Interviewer: A phenylalanine, met by aromatic rings from the binder, marks this largely helical site on UPF0342 protein KMP11_01840 from Gemella. The binder is a nanobody, numbered sequentially along its chain.

The target sequence is MTNLYDKANELERALRADENYKTVEGAFEAVKENAESDKLYKEFISVQEEFMTLMNKGEQPSEEKTTKFQELQAKLLADEKVNNLIQAQQRLQITLDDINKIIYKPLEELFNKYEK

The starting nanobody is QVQLVESGGGLVQTGGSLRLSCAASGRTSSLAVMGWFRQAPGKEREFVSSISWKSGSTFYANSVKGRFTISRDNAKNTVYLQMNSLKAEDTAVYYCAALTGGGNAYFFELSYQYWGQGTQVTVSS

Designer: That is the target's Phe51, and the nanobody's CDR3 loop also reaches Phe44, Leu76 and, further along, Asp97. Every structure and outcome here is a computational prediction, with no assay behind it.

Interviewer: The first round tries Arg27Trp in the nanobody's CDR1. Is that a stronger or weaker binder?

Designer: Stronger, as predicted, so it becomes the current lead. Arginine only grazes the target's Asp98 and Lys101, whereas tryptophan rests against its Asn100 and Lys101. A neutral ring probably suits the lysine's hydrocarbon stem better than another positive charge.

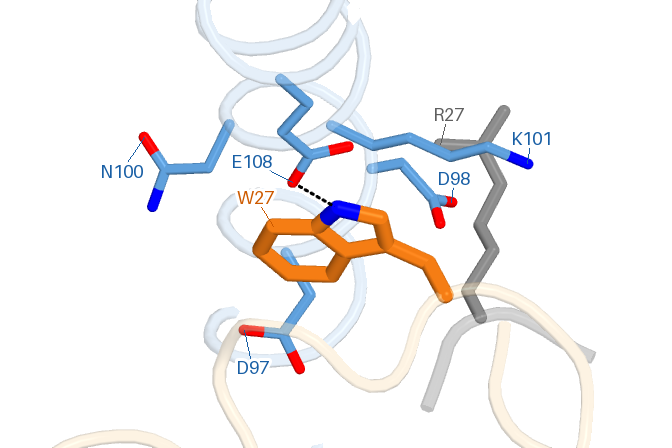
Arg27Trp near the target's Asn100 and Lys101, with the old side chain gray, the new one orange and target residues blue. In every panel, a dashed line is a polar contact in that particular model; the description keeps to bonds found in a majority of the models.

Interviewer: Does Thr100Arg, in CDR3, weaken or strengthen the association?

Designer: It is predicted to weaken it, so the lead stands. Threonine hydrogen-bonds to the target's Asp97. Arginine might seem a natural partner for that acid, but this variant has no reliable pose to interpret.

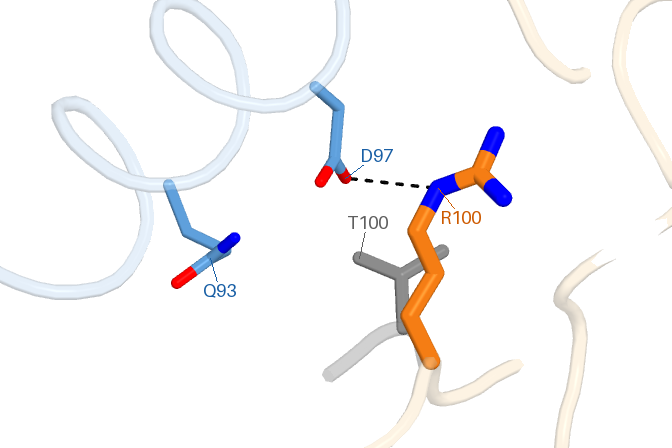
Thr100Arg with the target's Gln93 and Asp97.

Interviewer: What follows for target engagement if Thr100Arg comes with Phe107Ile and Ser111Leu, also in CDR3?

Designer: Engagement is expected to be stronger, and all three carry forward. Arg100 trades threonine's hydrogen bond for a salt bridge to the target's Asp98. Ile107 leaves the target's Phe51 and Pro61, keeps Phe69 and adds Gln70. Leu111 makes a backbone hydrogen bond to the target's Gln90, which serine only brushes. This round cannot divide the credit.

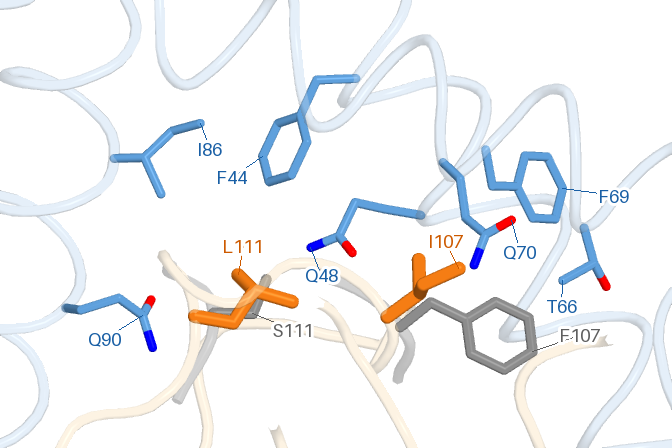
Phe107Ile and Ser111Leu near the target's Phe44, Phe69, Gln70 and Gln90.

Interviewer: Should Leu111Phe be considered a downgrade from the current lead?

Designer: Yes, a large predicted downgrade. Leu111 has its backbone bond to the target's Gln90, while the phenylalanine variant cannot be placed with confidence. The ring may be too bulky.

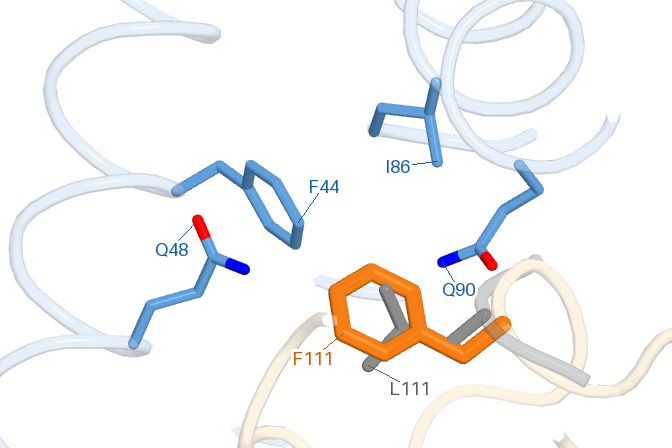
Leu111Phe with the target's Phe44, Ile86 and Gln90.

Interviewer: And Leu111Ser, restoring the original residue: stronger or weaker?

Designer: Much weaker in the prediction, again without a trustworthy pose. Serine could make the same backbone bond, so I infer that leucine's size and hydrophobicity help seat the loop, at least alongside Arg100 and Ile107.

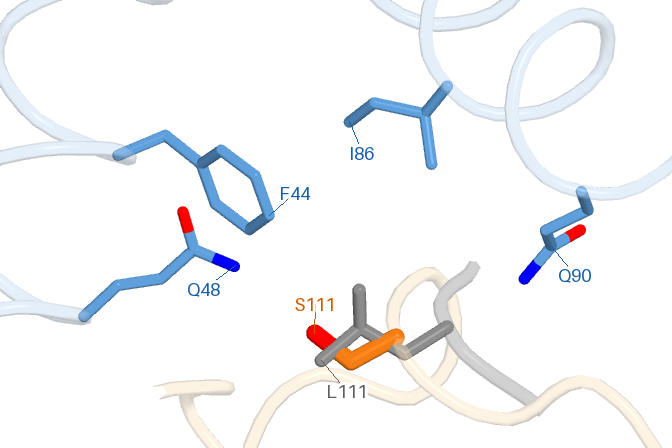
Leu111Ser with the target's Phe44, Ile86 and Gln90.

Interviewer: What does Arg100Glu do to the association?

Designer: It weakens the modelled association greatly. Arginine lies against the target's Asp97 and pairs with Asp98, but glutamate finds no lasting contact. Repulsion from those acids is the likely cause.

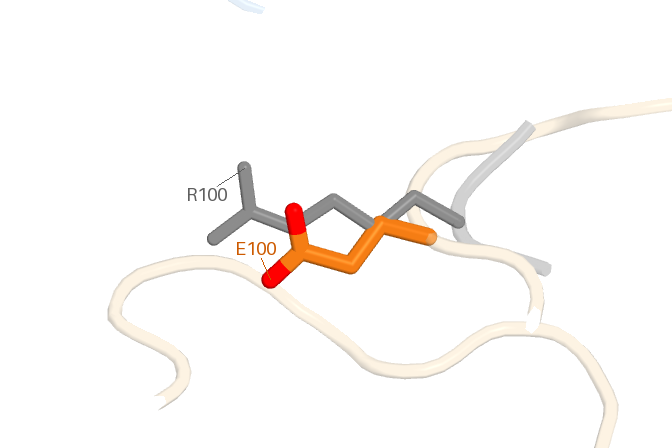
Arg100Glu, with the previous binder laid onto the new pose.

Interviewer: How does engagement respond to Leu99Arg, Gly102Phe and Phe108Tyr together in CDR3?

Designer: It is predicted to fall sharply. Position 99 only skims the target's Gln90 either way, and Phe102 reaches its Met52. Tyr108 keeps phenylalanine's hydrophobic neighbours and hydrogen-bonds to the backbone of the target's Phe69. Yet the binder's Leu111 and Gln113 lose their bonds to Gln90. No single replacement can be blamed.

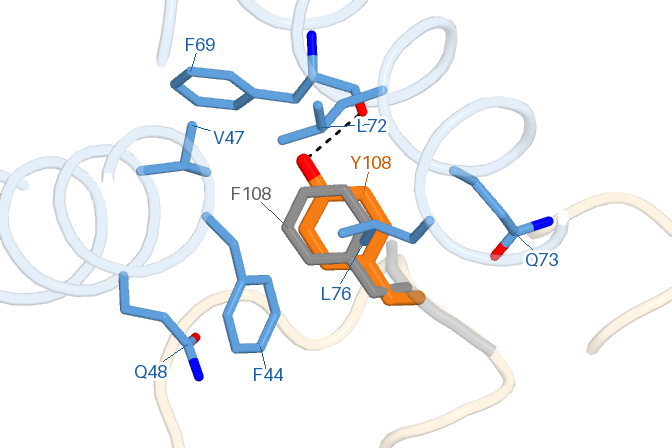
Phe108Tyr among the target's Phe44, Val47, Phe69, Leu72, Gln73 and Leu76.

Interviewer: Is Phe59His, in CDR2, a downgrade?

Designer: Yes, by the prediction. Phenylalanine sits against the target's Phe51 and Pro61, while histidine touches Gln60 instead. The smaller, more polar ring probably covers that hydrophobic patch less well.

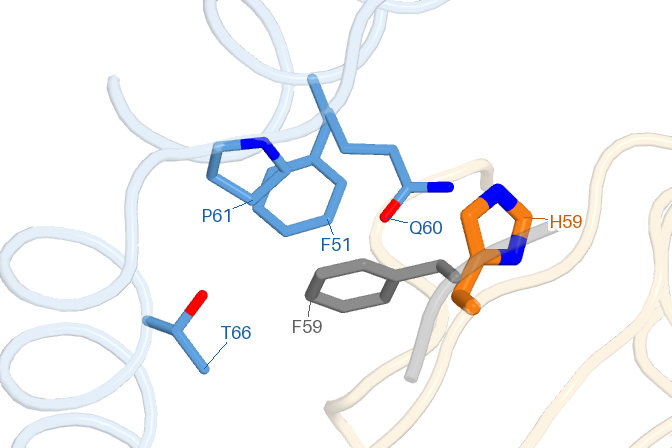
Phe59His with the target's Phe51, Gln60 and Pro61.

Interviewer: Do Trp27Val, Ala105Leu and Leu111Gln together give a stronger or weaker binder?

Designer: A far weaker one, as computed. Val27 loses tryptophan's contact with the target's Lys101. Leu105, in CDR3, adds the target's Phe44 and Val47 but lacks alanine's backbone bond to Gln48. Gln111 retains the bond to Gln90. Their separate effects are unresolved.

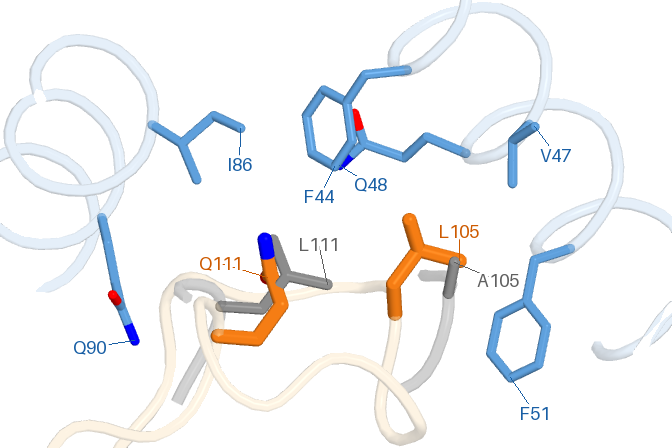
Ala105Leu and Leu111Gln near the target's Phe44, Val47, Gln48 and Gln90.

Interviewer: Does Gly102Phe alone weaken or strengthen the association?

Designer: The prediction is that it weakens it. Glycine hardly meets the target, whereas phenylalanine lies along its Gln89, Gln90 and Gln93 and makes a backbone bond to Gln90. However, the binder's Gln113 loses its own bond there, and Leu110 leaves the target's Gln87. The ring may displace more useful contacts.

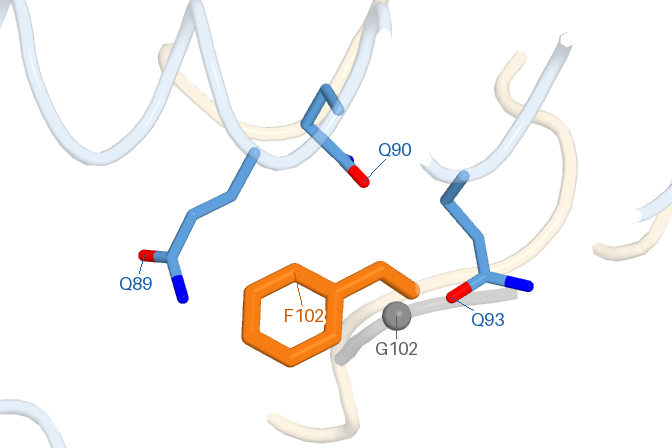
Gly102Phe with the target's Gln89, Gln90 and Gln93.

Interviewer: What would Asn104Val, in the same loop, mean for engagement?

Designer: Weaker engagement is expected. Asn104 touches the target's Met52 and bonds through its backbone to Gln48. Valine keeps neither properly, and the binder's Ala105 also loses Gln48. Branching near the backbone may disfavour this loop shape.

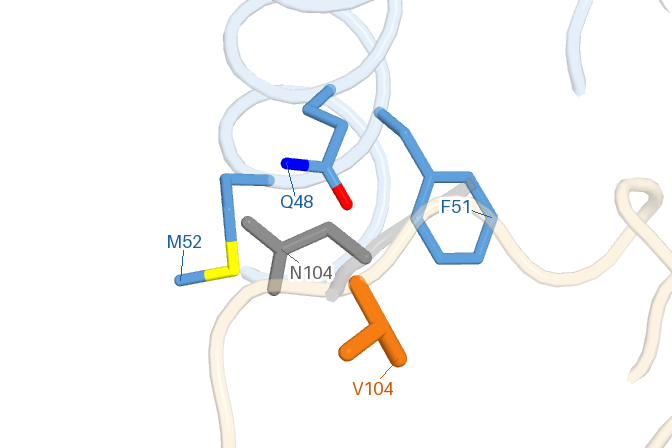
Asn104Val with the target's Gln48, Phe51 and Met52.

Interviewer: Would its neighbour, Gly103His, count as a downgrade?

Designer: Yes, a predicted downgrade. Glycine just grazes the target's Gln48, and histidine gains a hydrogen bond to Gln90. But the binder's Ile107 and Glu109 slip from the target's Gln70 and Leu77, respectively. Glycine's flexibility may be worth more than the new bond.

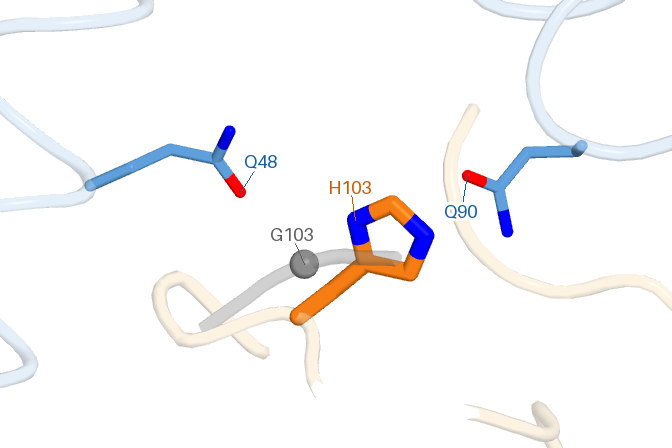
Gly103His with the target's Gln48 and Gln90.

Interviewer: Is the Arg100Gly variant stronger or weaker?

Designer: Its predicted binding is weaker. The salt bridge to the target's Asp98 disappears, and glycine scarcely reaches Asp97. Removing the charge costs less than reversing it, which suggests electrostatics matter in this lead.

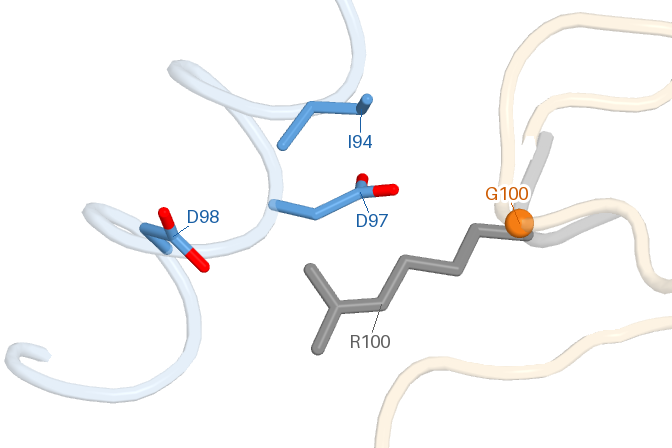
Arg100Gly with the target's Ile94, Asp97 and Asp98.

Interviewer: How does Leu99Glu affect the association?

Designer: It strengthens the computed association greatly and becomes the current lead. Both side chains merely brush the target's Gln90, so direct contact doesn't explain it. Elsewhere, the binder's Ser30 gains a hydrogen bond to the target's Asp97, Tyr106 moves from Met55 to Phe51 and Phe69, and Ala105 lets go of Gln48 and Phe51. The effect may come through loop positioning.

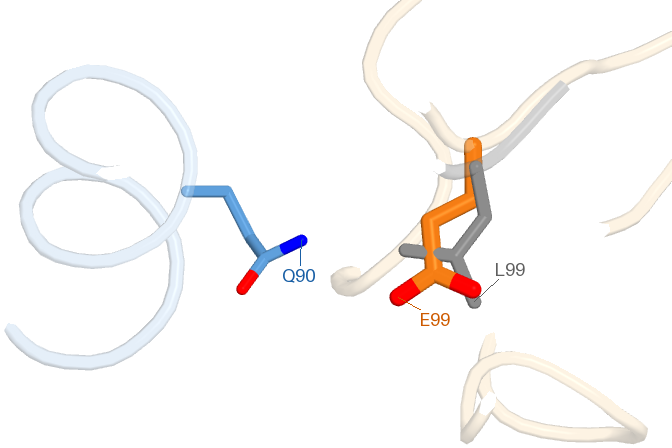
Leu99Glu with the target's Gln90.

Interviewer: What is the consequence of Phe108Leu for engagement?

Designer: It is expected to be much weaker. Phenylalanine nestles among the target's Phe44, Val47, Gln48, Leu72, Gln73 and Leu76, while leucine retains only Phe44 and Gln73. It seems too small to fill this largely hydrophobic pocket.

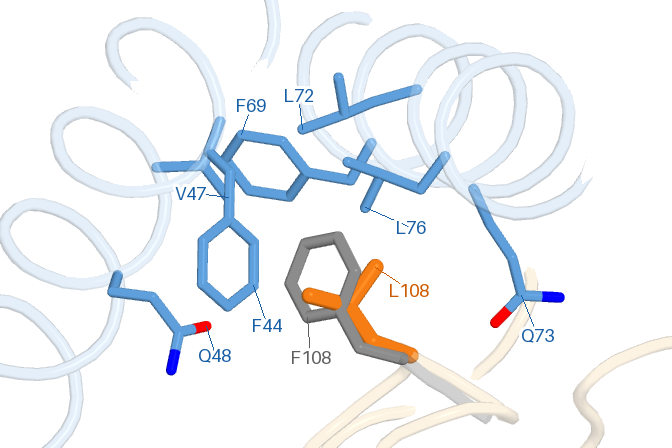
Phe108Leu among the target's Phe44, Val47, Gln48, Leu72, Gln73 and Leu76.

Interviewer: Is Ile107Ser a downgrade from the current lead?

Designer: Yes, in the prediction. Isoleucine leans on the target's Phe69 and Gln70, while serine only skims Phe69 and Gln73. Lost hydrophobic packing is the likely reason.

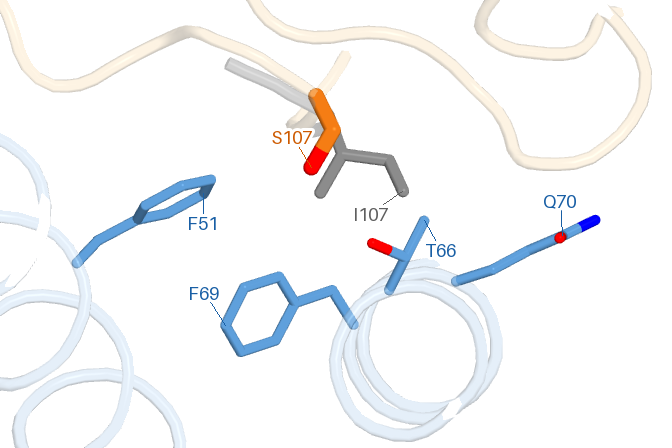
Ile107Ser with the target's Phe69 and Gln70.

Interviewer: In CDR1, does Ser30His make a stronger or weaker binder?

Designer: A weaker one, as modelled. Serine's hydrogen bond to the target's Asp97 goes, and histidine makes only glancing contact with Lys101. The short hydroxyl apparently fits better.

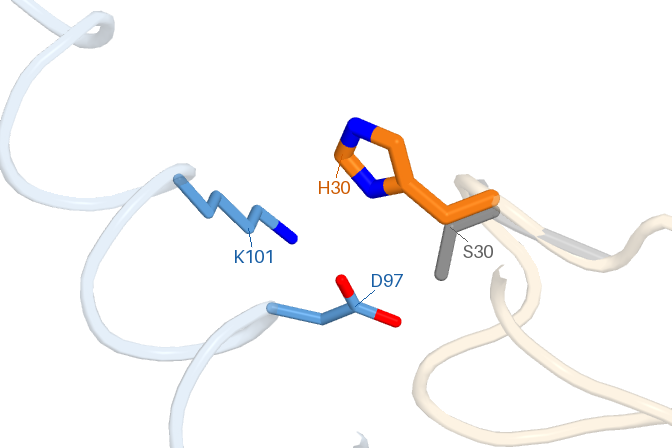
Ser30His with the target's Asp97 and Lys101.

Interviewer: And does Ser30Asp weaken or strengthen the association?

Designer: It is predicted to weaken it. In place of serine's hydrogen bond, a negative charge now sits near the target's Asp97, and the binder's Arg100 loses its salt bridge to that residue. The like charges probably repel.

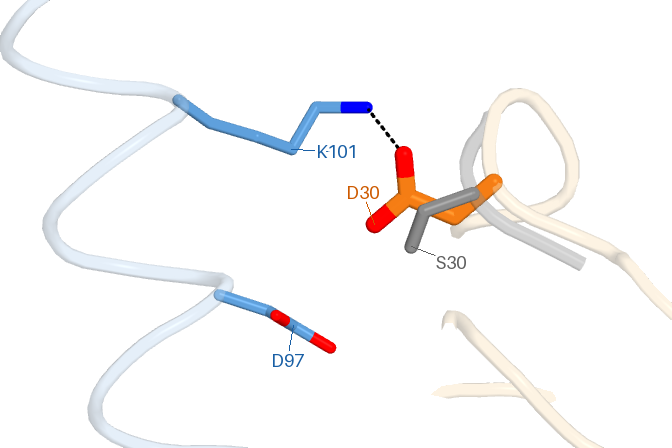
Ser30Asp with the target's Asp97 and Lys101.

Interviewer: Which design is best overall?

Designer: The one carrying Arg27Trp, Leu99Glu, Thr100Arg, Phe107Ile and Ser111Leu. It is predicted to bind far better than the start, with a confidently modelled interface.

Its sequence is QVQLVESGGGLVQTGGSLRLSCAASGWTSSLAVMGWFRQAPGKEREFVSSISWKSGSTFYANSVKGRFTISRDNAKNTVYLQMNSLKAEDTAVYYCAAERGGGNAYIFELLYQYWGQGTQVTVSS

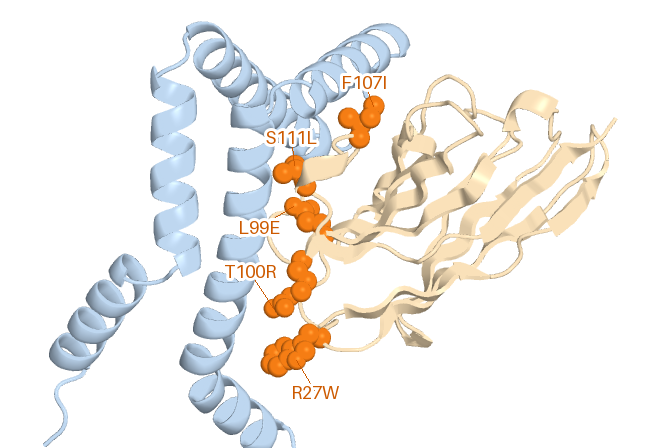
The final complex, with the target pale blue, the binder pale orange and side chains that differ from the start as orange spheres.

Interviewer: What does this target want from a binder?

Designer: The predictions favour a hydrophobic centre: the binder's Phe108 in the pocket around the target's Phe44 and Leu76, Ile107 against Phe69, Phe59 against Phe51 and Pro61, and a medium-sized Leu111 beside Phe44 and Gln90. The binder's Tyr106 and Leu110 extend that packing, though neither is varied here.

At the charged edge, they favour Trp27 on the target's Lys101, a small hydrogen-bond donor at binder position 30, and Arg100 facing Asp97 and Asp98, provided Leu111 accompanies it. Glu99 is strongly favoured despite making little contact. They argue against acids at binder positions 30 and 100, smaller side chains at 107 and 108, valine in place of Asn104, and rings in place of Gly102 or Gly103, even when those rings add contacts.